Biochemist: Let's begin with the two sequences. The target is the Mu-like prophage FluMu N-terminal domain-containing protein from Hyphomicrobiales, possibly one domain of it: MKTVTILSDFSGYPNGKDERVFAKGDEPELSNEYADLLVSKGLAREVATPKSPAKAEPATPAQKDADA
The binder is an 80-residue minibinder, and this is the starting design: SNMSLAEMRRVFTAMFRDLMRILRENRASGSTASITEGYHGSFMRAVKAGDKIRAAALFDEFRDYYLFLRRKAAERAANQ
Where do they meet?

Structural biologist: On the target, the site combines a loop, Y13 to K17 plus E19, with G12 beside it and a helical face of E33, Y34, D36, L37, S40 and K41. The binder covers it with helices 2 and 3. Structures and outcomes alike are computed: each result is a predicted shift in binding, and nobody has measured it.

Biochemist: The first step makes two substitutions in binder helix 3, L58F and D64S. How do they fare?

Structural biologist: The pair ranks far worse than the starting design, which remains the parent. In the parent, L58 lies against target Y13, and D64 forms a salt bridge with target K41. With both changed, the model no longer settles on a placement. S64 has no charge to offer K41, which may contribute, but the two effects can't be separated.

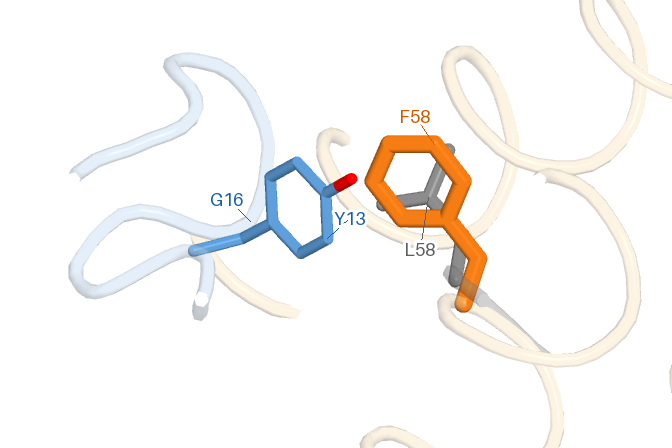
Binder L58F near target Y13 and G16, with the old side chain in gray, the new one in orange and the target in blue. Throughout, dashed lines are the polar contacts of just the one model drawn; some don't hold up in repeat predictions, and the text doesn't count them.

Biochemist: Next, S42W in helix 2 together with A57Y in helix 3?

Structural biologist: Predicted binding is far weaker, so the parent stands. S42 hydrogen-bonds through its side chain to the backbone of target G16, while A57 has no steady contact. The variant has no reliable pose. Two large aromatic residues replace two small ones, so excess bulk is a plausible reason, though either could be responsible.

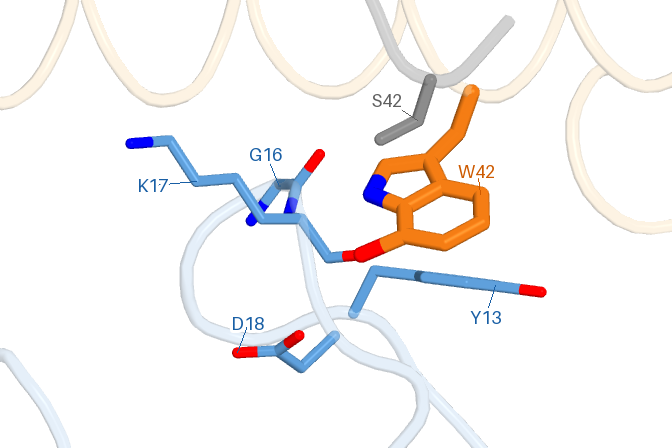
Binder S42W beside target Y13, G16, K17 and D18.

Biochemist: What about I35M and Y39Q, both in helix 2?

Structural biologist: This double substitution scores far below the parent and is dropped. I35 sits against target N15. Y39 covers G16, bonds to the backbone of Y13 through its side chain, and pairs backbone to backbone with G16. The model can't place the variant with confidence. Q39 lacks the aromatic ring, a possible cause, but M35 changes at the same time.

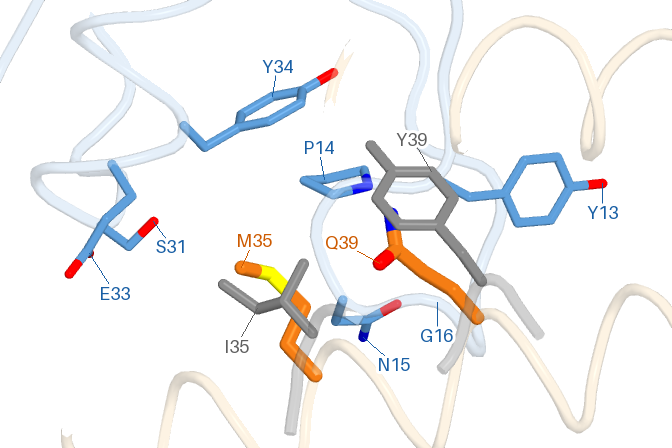
Binder I35M and Y39Q among target residues Y13, P14, N15, G16, S31, E33 and Y34.

Biochemist: Now T32H in helix 2, with A57G in helix 3?

Structural biologist: By the model, this version is more likely to bind, and it becomes the parent. T32 both touched target E33 and hydrogen-bonded to it; H32 keeps the touch without the bond. G57 only grazes Y13. Nearby, binder S31 and I35 now rest on E33, while I35 leaves N15 and Y39 loses its bond to the Y13 backbone. Those gains and losses don't clearly explain the improvement, and the two substitutions share the credit.

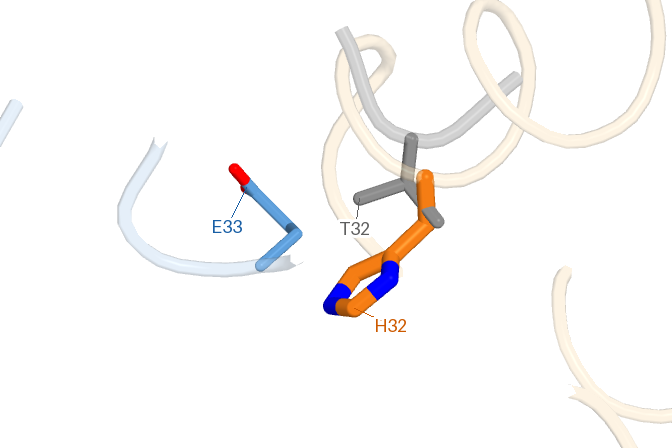
Binder T32H facing target E33.

Biochemist: With H32 and G57 in place, what does H32V do?

Structural biologist: It ranks worse, so H32 stays. V32 still lies against target E33, but S31 and I35 no longer do, and I35 returns to N15. One likely factor is polarity: V puts a purely greasy side chain beside an acid, where H is polar.

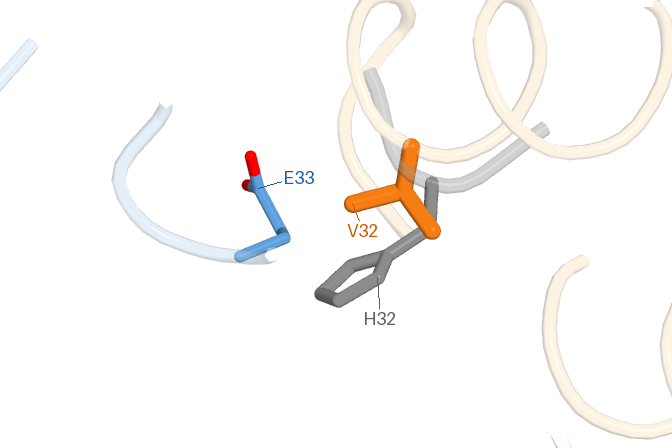
Binder H32V facing target E33.

Biochemist: Then G38L in helix 2 and F68L in helix 3, made together?

Structural biologist: Predicted binding is far stronger, and both substitutions enter the parent. G38 merely brushed the loop at N15, G16 and K17; L38 packs against G16. L68 keeps the contacts F68 had with target L37 and S40 but gives up D36. Elsewhere, S31 now hydrogen-bonds to E33 and E61 reaches L37, although Y39 loses its backbone pairing with G16. Added hydrophobic surface at position 38 may help, but the pair is never split.

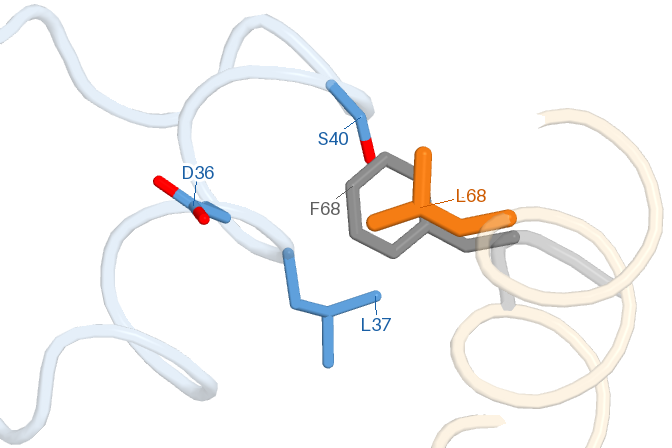
Binder F68L near target D36, L37 and S40.

Biochemist: On that new parent, how do S31K in helix 2 and E61I in helix 3 do?

Structural biologist: They score far below it, and neither is kept. S31 hydrogen-bonds to target E33. E61 does more: it touches G12, Y13, Y34 and L37, and hydrogen-bonds to Y34 and to the Y13 backbone. The variant has no dependable pose. I61 cannot make E61's side-chain hydrogen bonds, a likely part of the problem, though K31 may matter too.

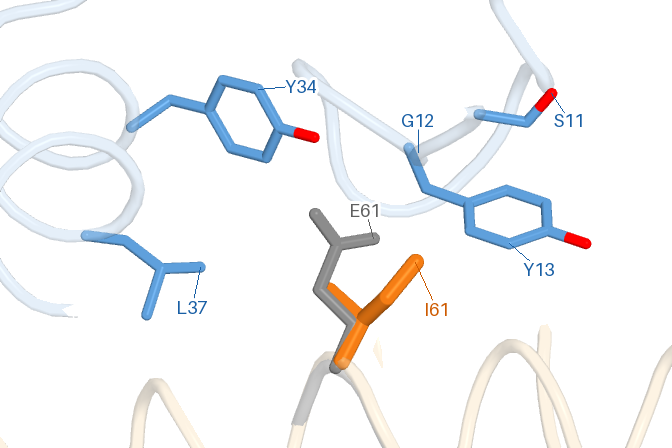
Binder E61I, laid onto the earlier pose, near target S11, G12, Y13, Y34 and L37.

Biochemist: And R54M with E61Q, both in helix 3?

Structural biologist: Far less likely to bind, by the model; the parent is unchanged. R54 hydrogen-bonds to the backbone of target K17, and E61 holds the contacts just described. Again the predicted placement falls apart. M54 can't replace R54's hydrogen bond, and Q61 is close to E in size but uncharged. Which loss weighs more is unclear.

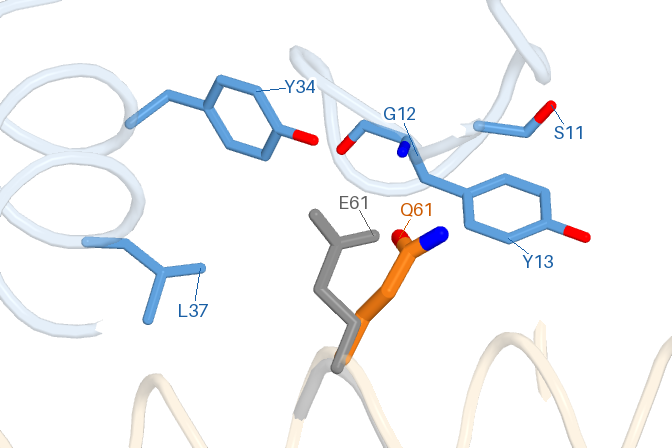
Binder E61Q, laid onto the earlier pose, near target S11, G12, Y13, Y34 and L37.

Biochemist: Take position 61 by itself, then. What happens with E61N?

Structural biologist: It ranks far worse, and this time nothing else has changed. Without E61 bridging G12, Y13, Y34 and L37, the model finds no trustworthy pose. N is polar but shorter and uncharged, so reach, charge or both may be what is missing.

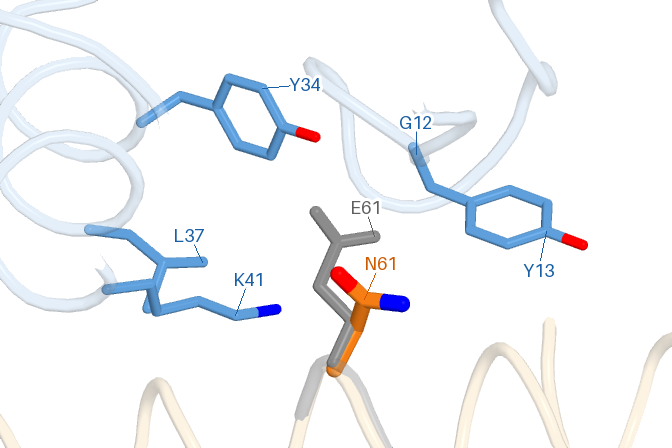
Binder E61N, laid onto the earlier pose, near target G12, Y13, Y34, L37 and K41.

Biochemist: R54H, also alone?

Structural biologist: Predicted binding is weaker, though the pose survives, and R54 remains. H54 gives up the hydrogen bond to the K17 backbone and leans on target Y13 instead, while I35 picks up a contact with E33. H is shorter than R, which probably explains the lost bond, and the new contacts don't make up for it.

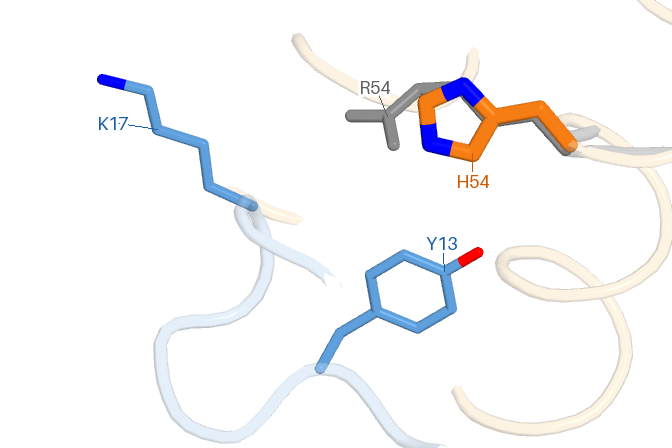
Binder R54H near target Y13 and K17, with the old binder laid onto the new pose.

Biochemist: Next come E61K and L68Q in helix 3.

Structural biologist: The pair lands far below the parent and goes no further. E61 loses its place against G12, Y13, Y34 and L37, L68 its place against L37 and S40, and no firm pose replaces them. K61 reverses a charge and Q68 puts a polar group where a hydrophobic one sat; either could hurt.

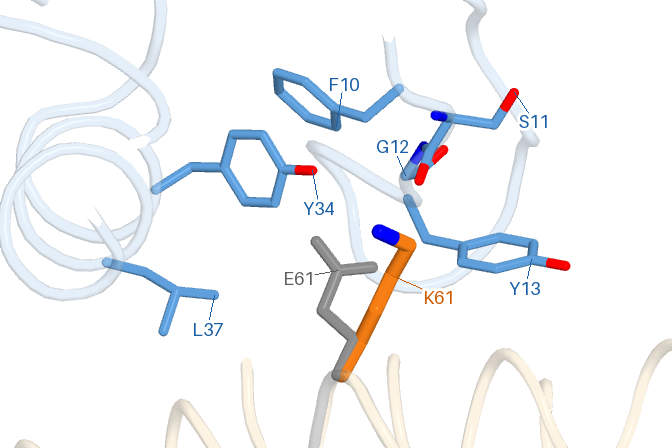
Binder E61K, laid onto the earlier pose, near target F10, S11, G12, Y13, Y34 and L37.

Biochemist: Does E61R on its own tell us more about charge?

Structural biologist: Somewhat: it ranks far worse as a single substitution, so E61 stays. The model again fails to settle on a pose that keeps the contacts with Y13, Y34 and their neighbors. R is long and can hydrogen-bond, so those traits alone don't suffice; its positive charge is a reasonable suspect, as is its larger size.

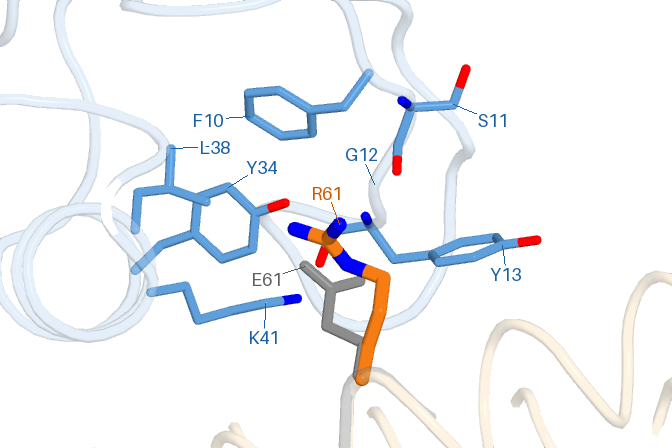
Binder E61R, laid onto the earlier pose, near target F10, S11, G12, Y13, Y34, L38 and K41.

Biochemist: What of L38H in helix 2 with L58F in helix 3?

Structural biologist: Much weaker predicted binding, and the parent holds. L38 lies on target G16 and L58 on Y13; with both replaced, the pose is lost. H38 is more polar than L, which may suit that spot poorly. L58F has now appeared in two failed pairs, but never alone.

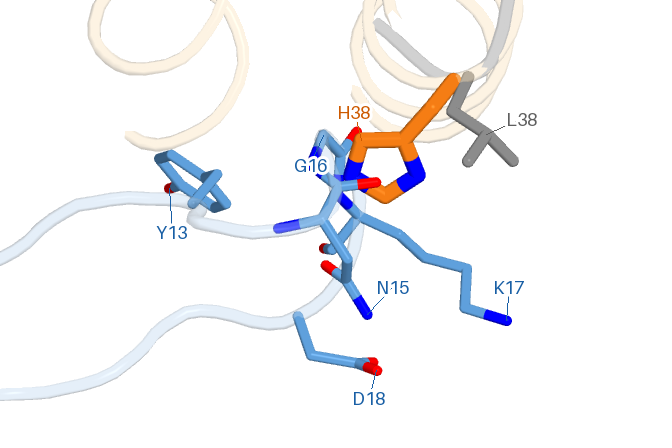
Binder L38H, laid onto the earlier pose, near target Y13, N15, G16, K17 and D18.

Biochemist: And L38I with E61K?

Structural biologist: This one also scores far below the parent, and both are discarded. The contacts of L38 with G16 and of E61 with its cluster give way to an uncertain placement. Since E61R fails alone, the similarly charged K61 is the likelier culprit, but that leaves L38I untested rather than cleared.

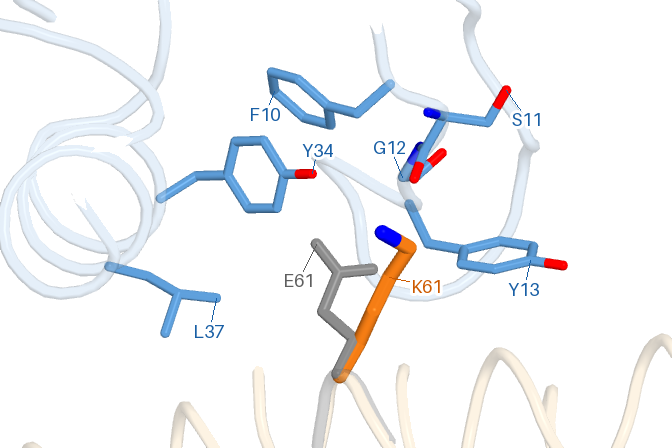
Binder E61K, laid onto the earlier pose, near target F10, S11, G12, Y13, Y34 and L37.

Biochemist: S29G, in the loop before helix 2, with Y39H?

Structural biologist: It ranks far worse, so S29 and Y39 are retained. In this parent, S29 scarcely meets target E33, whereas Y39 packs on G16. The variant has no stable prediction. H39 has a smaller ring than Y39, and that may cost coverage of the loop, although S29G is not ruled out.

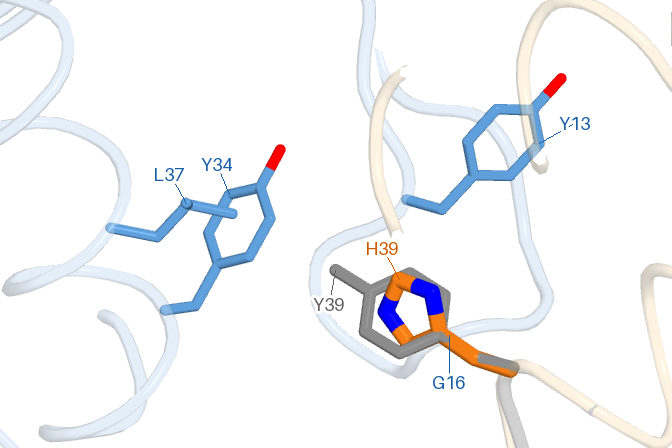
Binder Y39H, laid onto the earlier pose, near target Y13, G16, Y34 and L37.

Biochemist: I35M returns, this time without a partner. What now?

Structural biologist: It ranks better, and M35 joins the parent. I35 and M35 both pack on target N15, so the contacts don't show why M gains; its longer, more flexible side chain may simply fit better. The earlier failure with Y39Q therefore points toward Q39, with the caution that the parent has changed since.

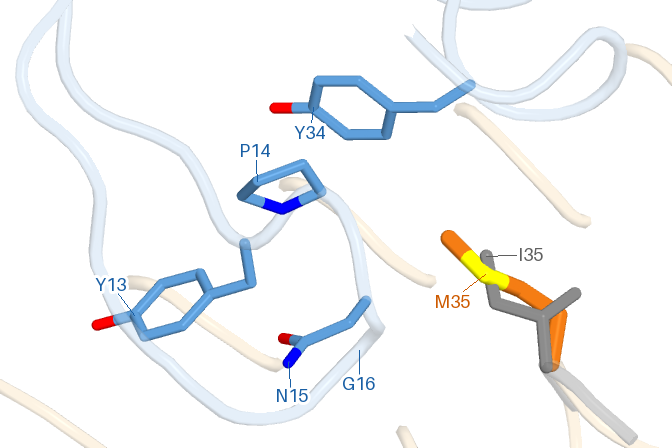
Binder I35M near target Y13, P14, N15, G16 and Y34.

Biochemist: E61H and D64Q in helix 3?

Structural biologist: Far less likely to bind, by the model, and the parent is kept. This touches both the E61 cluster and the D64 salt bridge with target K41, and no convincing pose remains. Q64 has no charge to pair with K41, and H61 is not an acid; the losses can't be apportioned.

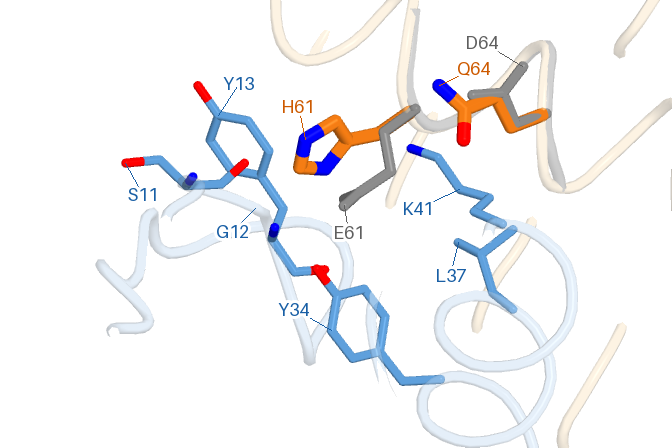
Binder E61H and D64Q, laid onto the earlier pose, near target S11, G12, Y13, Y34, L37 and K41.

Biochemist: How about Y39A in helix 2 with E61S in helix 3?

Structural biologist: Predicted binding drops by a wide margin, and neither is adopted. Y39 covers G16 and E61 holds its usual cluster; cutting both down to small side chains leaves no clear pose. Lost size is a fair inference, shared between the two.

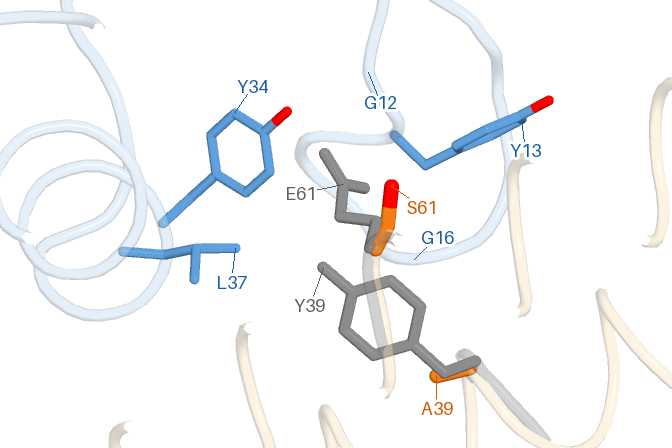
Binder Y39A and E61S, laid onto the earlier pose, near target G12, Y13, G16, Y34 and L37.

Biochemist: And L38F alone?

Structural biologist: It scores about level with the parent, which keeps L38. F38 packs on target G16 just as L38 does. Both are hydrophobic, and the extra size of the ring seems to bring no clear benefit.

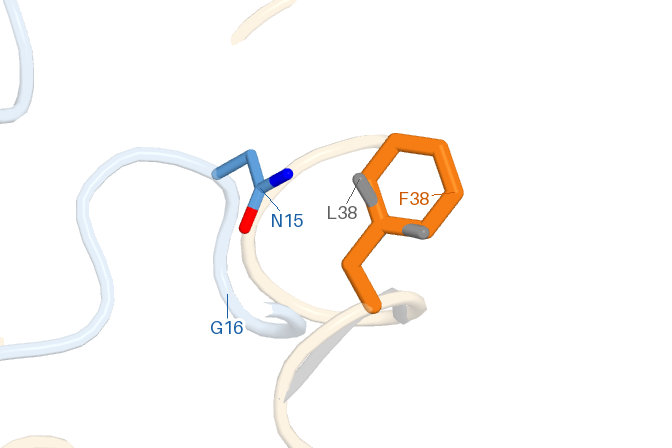
Binder L38F near target N15 and G16.

Biochemist: So which design comes out best overall?

Structural biologist: The parent carrying T32H, A57G, G38L, F68L and I35M. It ranks far better than the starting design, with a confident predicted interface: SNMSLAEMRRVFTAMFRDLMRILRENRASGSHASMTELYHGSFMRAVKAGDKIRAAGLFDEFRDYYLLLRRKAAERAANQ

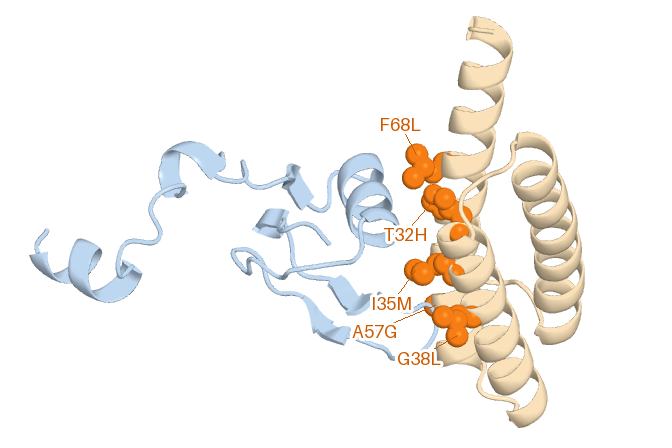
The whole final complex, with the target in pale blue, the binder in pale orange and the side chains that differ from the start as orange spheres.

Biochemist: What, then, does this target want from a binder?

Structural biologist: Above all, the predictions favor E at binder position 61, against target G12, Y13, Y34 and L37. N and R fail there alone, and I, Q, K, H and S fail in company. Avoid swapping that acid for a neutral or basic residue.

Along the target loop, they favor a hydrophobic residue at 38, where L and F score alike, M over I at 35, and R over H at 54 to hold the K17 backbone. Y39 looks valuable too, since Q, H and A all fail there, though always beside another substitution.

Near target E33, H at 32 is preferred to V. On the helical face, L68 serves well against L37 and S40, and D64 pairs with K41; replacing either coincides with failure, but never in isolation. The same doubt covers L58 against Y13 and the small S42 by G16, where F and W were tried only in pairs.